User: The starting design is an 84-residue minibinder: NEYYNFFPEPQIAVIKFDYQVIQKLPPLRGISEEQFFKFYYKKAKKLTSDGDLDDAQREEIMKEFFKEYGGSEKDFKEFMKATQ
Its target is an ArsR family transcriptional regulator from Ferroglobus: MLALEKCEPLKIVSRKGVYEILQAMKYEGKKFSELMFITKLNPGILDRHLKALMKSKLVEKDGGIYRLTEKGKKAVELLEQLVKALN

The predicted pose of the binder on its target:
């Protein structure tokens, strides 16, 4: 199995729309409705992505607020650098 | 409202999105949001204790909704495609 295939969180963040979800929470936590508005994702897709991100420990939920974990914050910073380098 | 309080916020958003889609279907467009939420709640409380529904449970509820309110099987398939 290739190294990228072994990293489940990397697979999740490469899915359509997930990078935008993470970016929406870069500076502060967001409610589900705020994430819907920012990302333009339908609620079913958004909910599935958020559950996957929480399972991978990139996102956490507290009192209805979704926010990046420390691992999630680092992931966003690295992804931004990668996107910038590849464009 | 007891119907809304049963569901967590993501599930409320899914139900509202489902409602918006059925309003575009002529046989179903006359149904109020309140009636739709009541139907959803009535079925959901038999399937889950916390209001969080998986894809199969949602599909079951919406299939029953189309059957009860006279939606065609063709319209149901279009609904599922539009909401997934």
């Amino acid at each position: 199995m290739l190294a990228l295939e072994k990293c489940e969180p990397l697979k999740i963040v490469s899915r359509k729309g997930v990078y935008e979800i993470l970016q929406a929470m870069k500076y502060e936590g967001k409610k589900f409705s705020e994430l819907m508005f920012i990302t333009k994702l339908n609620p079913g897709i958004l909910d599935r992505h958020l559950k996957a991100l929480m399972k991978s420990k990139l996102v956490e939920k507290d009192g209805g607020i979704y926010r990046l974990t420390e691992k999630g914050k680092k992931a966003v910073e690295l992804l931004e650098q990668l996107v910038k380098a590849l464009n | 409202n007891e119907y809304y309080n049963f569901f967590p916020e993501p599930q409320i958003a899914v139900i509202k999105f489902d409602y918006q889609v059925i309003q575009k279907l002529p046989p179903l467009r006359g149904i109020s949001e309140e009636q739709f939420f009541k139907f959803y709640y009535k079925k959901a409380k038999k399937l889950t204790s916390d209001g969080d529904l998986d894809d199969a449970q949602r599909e079951e509820i919406m299939k029953e909704f189309f059957k009860e309110y006279g939606g065609s099987e063709k319209d149901f398939k279009e609904f599922m495609k539009a909401t997934q």
How does the binder sit?

Advisor: Its second helix lays P10, A13, V14 and F17 across target F32, N42, P43 and D47. Binder D52 and D55 form salt bridges with target K51 and R48, respectively. All structures and binding effects here are computed, not measured. Each mutant is made from and compared with the incumbent, the best design so far.

User: What does D52→F do?

Advisor: This loop aspartate pairs with target K51, near the like-charged D47. The mutation is predicted to be strongly deleterious, and no reliable pose emerges. Losing the salt bridge and adding bulk probably outweigh any relief from repulsion.

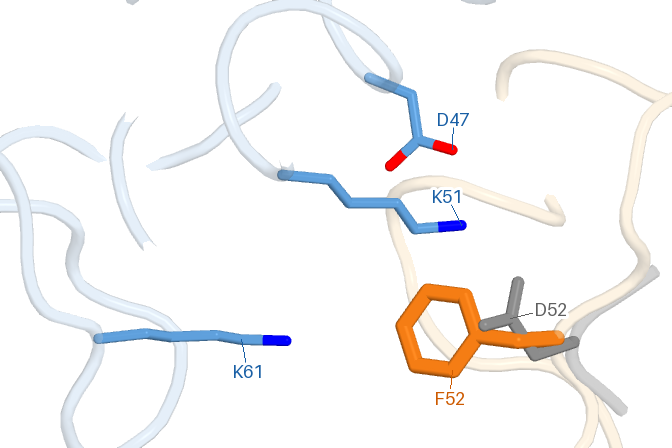
D52→F is shown with the old side chain gray, the new one orange, and target D47, K51 and K61 blue. Dashes in these pictures mark polar contacts in a single prediction; the discussion ignores those that don't recur across predictions.

User: And A13→Q?

Advisor: The alanine rests against target F32 and P43. Glutamine is predicted to boost binding, so this mutant becomes the incumbent. The longer side chain keeps those contacts and reaches target M36, which may account for the gain.

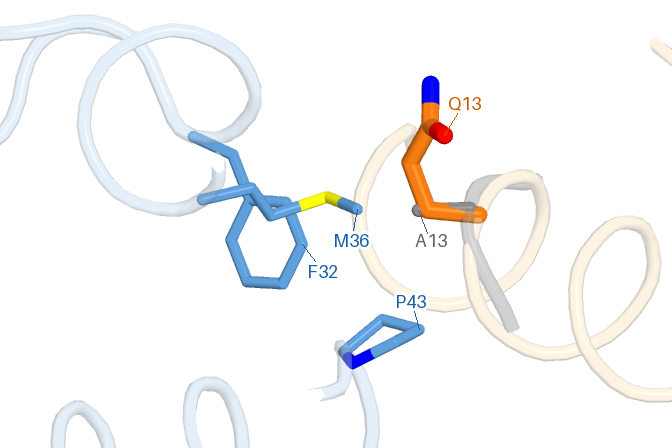
A13→Q appears beside target F32, M36 and P43.

User: What about D55→Y with Q84→L?

Advisor: D55, in helix 4, pairs with target R48, while the terminal Q84 hydrogen-bonds to target N42 through backbone. The pair is predicted to be deleterious. The binder sits differently, with tyrosine against target F32, P43, G44 and D47, and leucine adding contact with G44 and R48. The new packing apparently fails to repay the lost salt bridge.

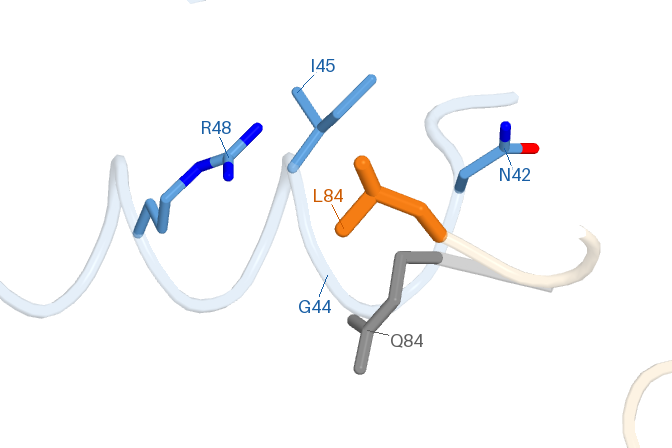
Q84→L is shown near target N42, G44 and R48, with the old binder overlaid on the new pose.

User: How do E9→A and P10→N fare?

Advisor: In helix 2, E9 grazes target F32 and S33, and P10 lies against F32 and D47. Together the mutations are predicted to be beneficial, and both carry forward. A9 has no stable contact, but N10 keeps target F32 and hydrogen-bonds to D47 and K61. Binder V14 also reaches target D47, and binder L53 gains a backbone hydrogen bond to target K51. Asparagine's amide, both donor and acceptor, plausibly suits its oppositely charged partners, though its effect is not isolated.

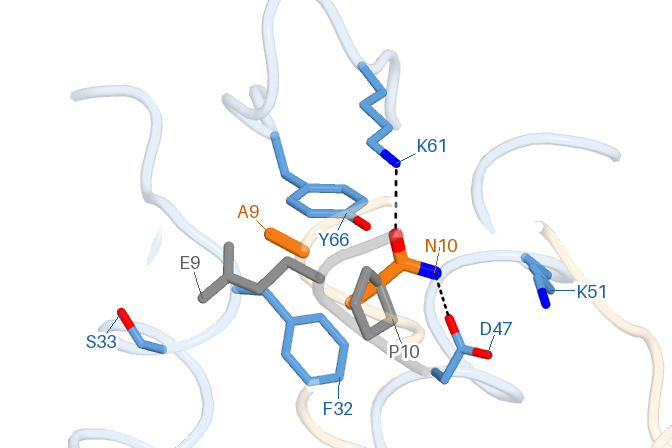
P10→N and E9→A appear with target F32, S33, D47 and K61.

User: What happens with F17→Y?

Advisor: The phenylalanine covers target N42 and P43. Tyrosine is predicted to diminish binding. It touches the same residues, so the contacts leave the loss unexplained.

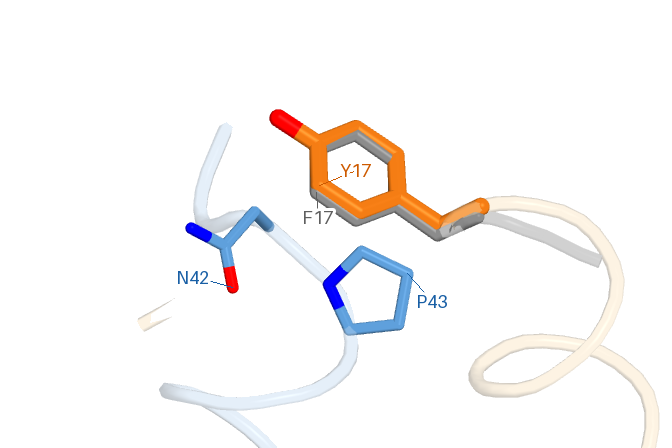
F17→Y is drawn with target N42 and P43.

User: And D55→W?

Advisor: D55 lies against target R48 and pairs with its charge. Tryptophan is predicted to be deleterious. It keeps the packing without the salt bridge, suggesting that the charge matters.

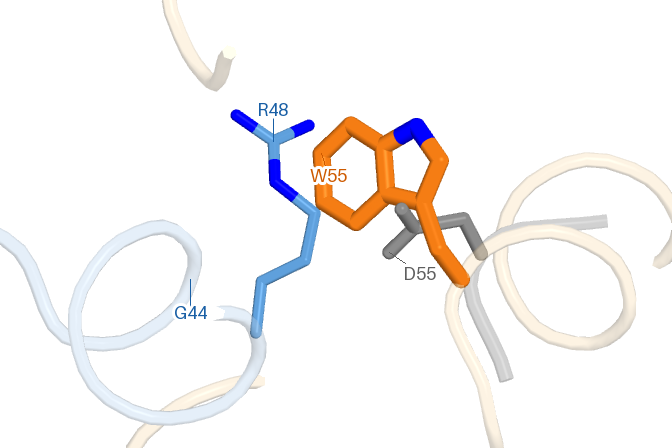
D55→W appears beside target G44 and R48.

User: What about N10→K with L53→Q?

Advisor: N10 touches target F32 and bonds to D47 and K61, while loop residue L53 has its backbone bond to target K51. The pair is predicted to diminish binding sharply, leaving the binder's placement uncertain. Lysine might repel target K61, but either mutation could be responsible.

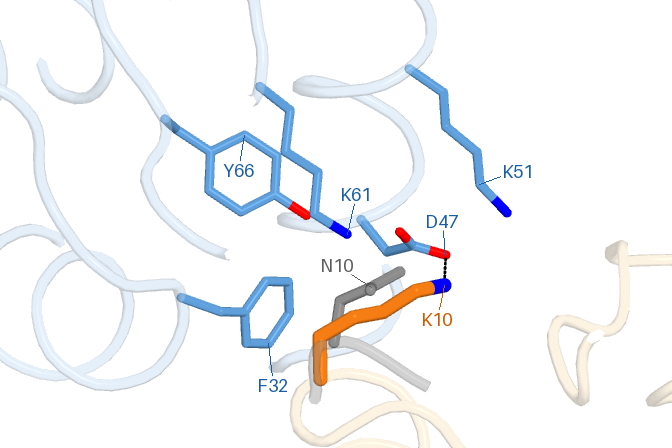
N10→K is shown among target F32, D47, K51, K61 and Y66.

User: How about F17→H with Q84→K?

Advisor: F17 rests on target N42 and P43, and Q84 now brushes target I45 and R48. This mutant is predicted to be deleterious. Histidine keeps the ring's contacts, but the new lysine and binder R58 both lie near target R48. Charge repulsion or the more polar ring could explain the loss.

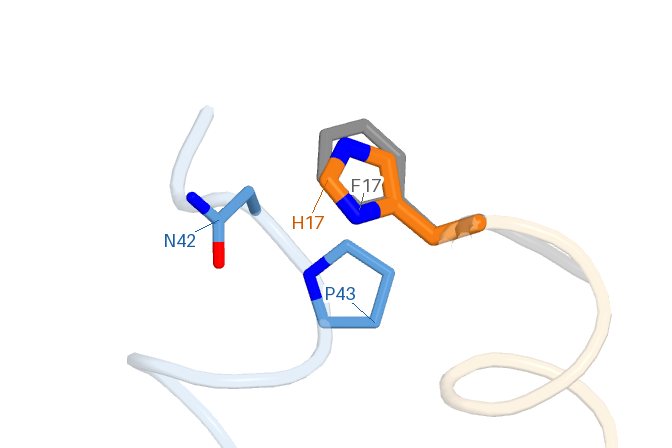
F17→H appears with target N42 and P43.

User: And N10→D with I12→V?

Advisor: N10 bonds to target D47 and K61, whereas I12, on the same helix, has no lasting target contact. The combination is predicted to be strongly deleterious. Aspartate gains a salt bridge to target K61 and a hydrogen bond to Y66, but puts negative charge beside D47. That repulsion is a likely cause, although valine may contribute.

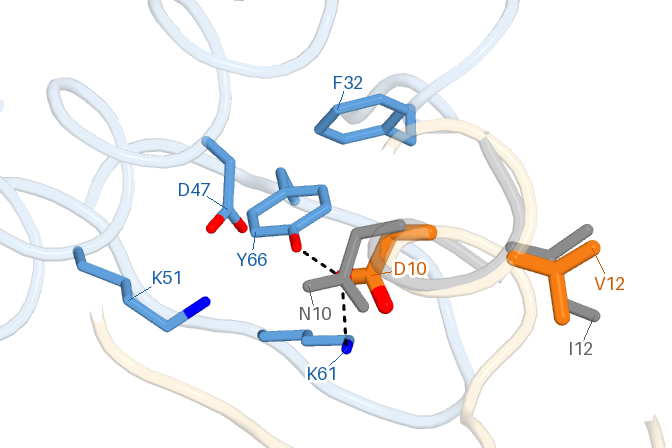
N10→D and I12→V are drawn with target F32, D47, K61 and Y66.

User: What does the reversal Q13→A do?

Advisor: Q13 touches target F32, M36 and P43. The reversal is predicted to be neutral, and the incumbent keeps glutamine. Alanine gives up target M36, so that contact seems less important in this background, perhaps because binder N10 now helps anchor the helix.

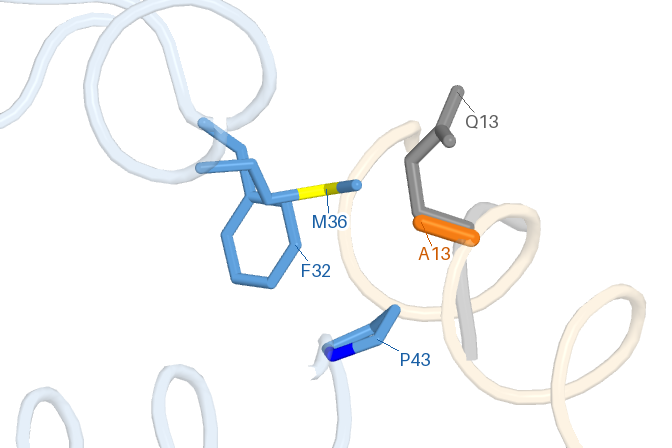
Q13→A appears beside target F32, M36 and P43.

User: What about N10→Y with Q84→A?

Advisor: N10 links target D47 and K61, while Q84 only skims target I45 and R48. The mutations are predicted to diminish binding greatly, with no dependable pose. Tyrosine may be too large for the asparagine's site, though the two changes cannot be separated.

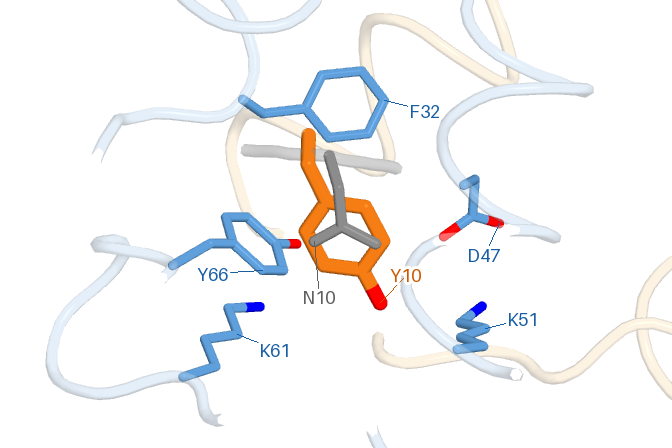
N10→Y is shown among target F32, D47, K51, K61 and Y66.

User: How do V14→N and D55→E fare?

Advisor: V14 sits against target P43 and D47, and D55 pairs with target R48. This mutant is predicted to be highly deleterious. The pose shifts: N14 hydrogen-bonds to target D47 and R48, and E55 touches R48 without a salt bridge. Binder N10 loses target K61, and binder Q13 loses target F32 and M36. The new polar contacts may pull the helix out of position.

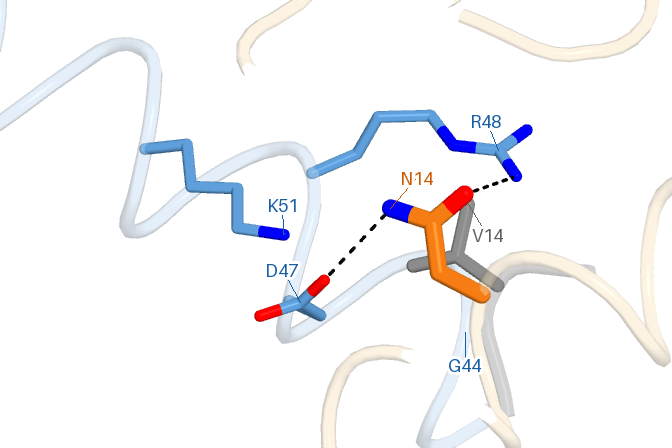
V14→N is shown near target D47, R48 and K51, with the old binder overlaid on the new pose.

User: And F17→H with D52→T?

Advisor: F17 covers target N42 and P43, and D52 pairs with target K51. The combination is predicted to diminish binding severely, and the binder cannot be placed reliably. Removing the aspartate's charge is again a plausible cause, but histidine may share the blame.

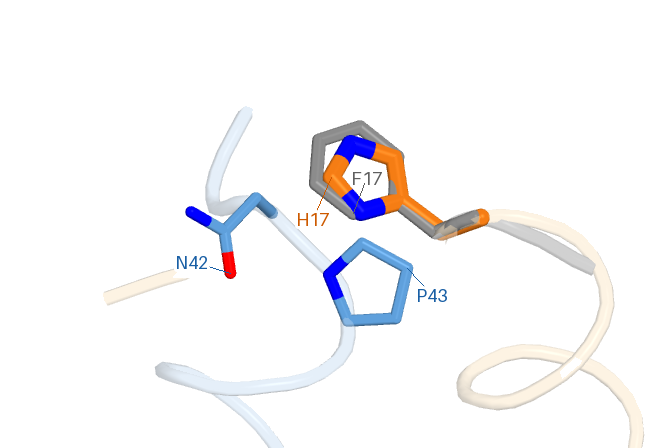
F17→H appears by target N42 and P43, with the mutant overlaid on the earlier design's pose.

User: What about A9→E with Q13→M?

Advisor: A9 has no persistent target contact, and Q13 touches target F32, M36 and P43. The pair is predicted to boost binding and becomes the incumbent. The restored E9 lies against target F32, hydrogen-bonding to its backbone and to S33, while M13 meets target F32 and M36. Binder R58 gains a salt bridge to target D47, albeit near the like-charged K51, and binder V14 loses its D47 contact. Methionine plausibly suits this hydrophobic patch, but neither mutation earns the credit alone.

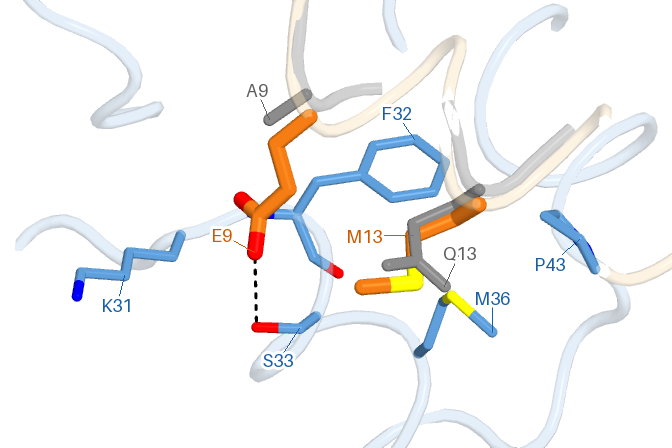
Q13→M and A9→E are drawn with target F32, S33, M36 and P43.

User: What does V14→A do?

Advisor: The valine rests on target P43. Alanine is predicted to be strongly deleterious. It only grazes target P43 and G44, while binder E9 loses its hydrogen bonds and binder R58 its salt bridge. Valine's bulk probably seats the helix so that those contacts can form.

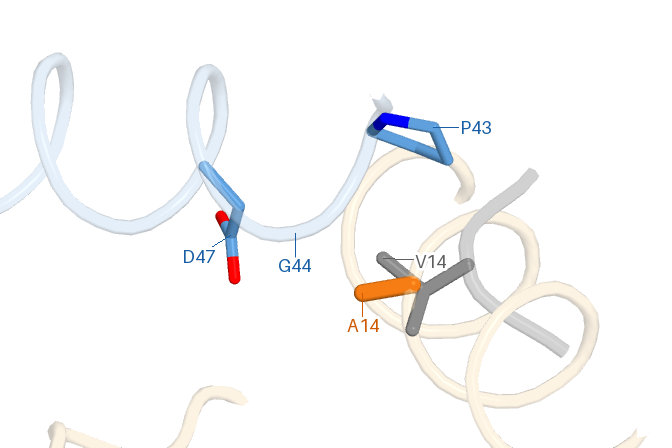
V14→A appears beside target P43, G44 and D47.

User: And F17→V?

Advisor: The ring spans target N42 and P43. Valine is predicted to diminish binding markedly. It retains only P43, and binder R58 loses its salt bridge to target D47. The smaller side chain seems unable to cover this surface.

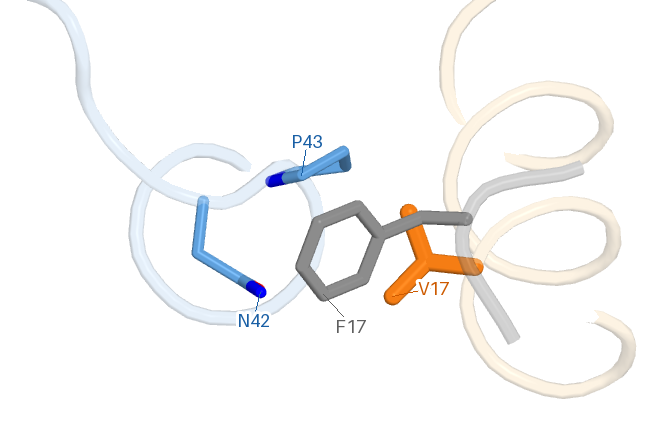
F17→V is shown with target N42 and P43.

User: Which design is best overall?

Advisor: The mutant from A9→E with Q13→M is predicted to bind far better than the start. Its net changes are P10→N and A13→M, giving this sequence: NEYYNFFPENQIMVIKFDYQVIQKLPPLRGISEEQFFKFYYKKAKKLTSDGDLDDAQREEIMKEFFKEYGGSEKDFKEFMKATQ

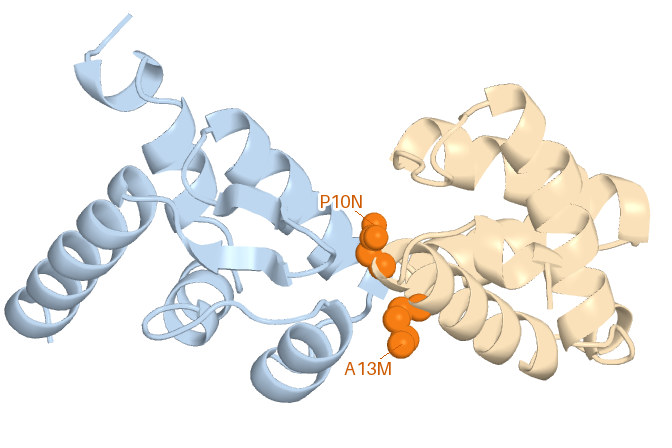
The final complex shows the target pale blue, the binder pale orange, and side chains that differ from the start as orange spheres.

User: What does this target want from a binder?

Advisor: The predictions favor a helix that covers target F32, M36 and P43 with hydrophobic side chains: methionine at binder position 13, valine at 14 and phenylalanine at 17. Position 13 appears the most tolerant of these. Alongside, they favor a small neutral amide at 10 to link target D47 and K61, while glutamate at 9 can bond to target F32 and S33. Aspartates at binder 52 and 55 complement target K51 and R48, and binder R58 pairs with target D47.

The predictions disfavor shrinking positions 14 or 17, making the ring at 17 more polar, and replacing either aspartate with an aromatic residue. Charge or bulk at 10 and polarity at 14 also look unfavorable, though that evidence comes only from paired mutations.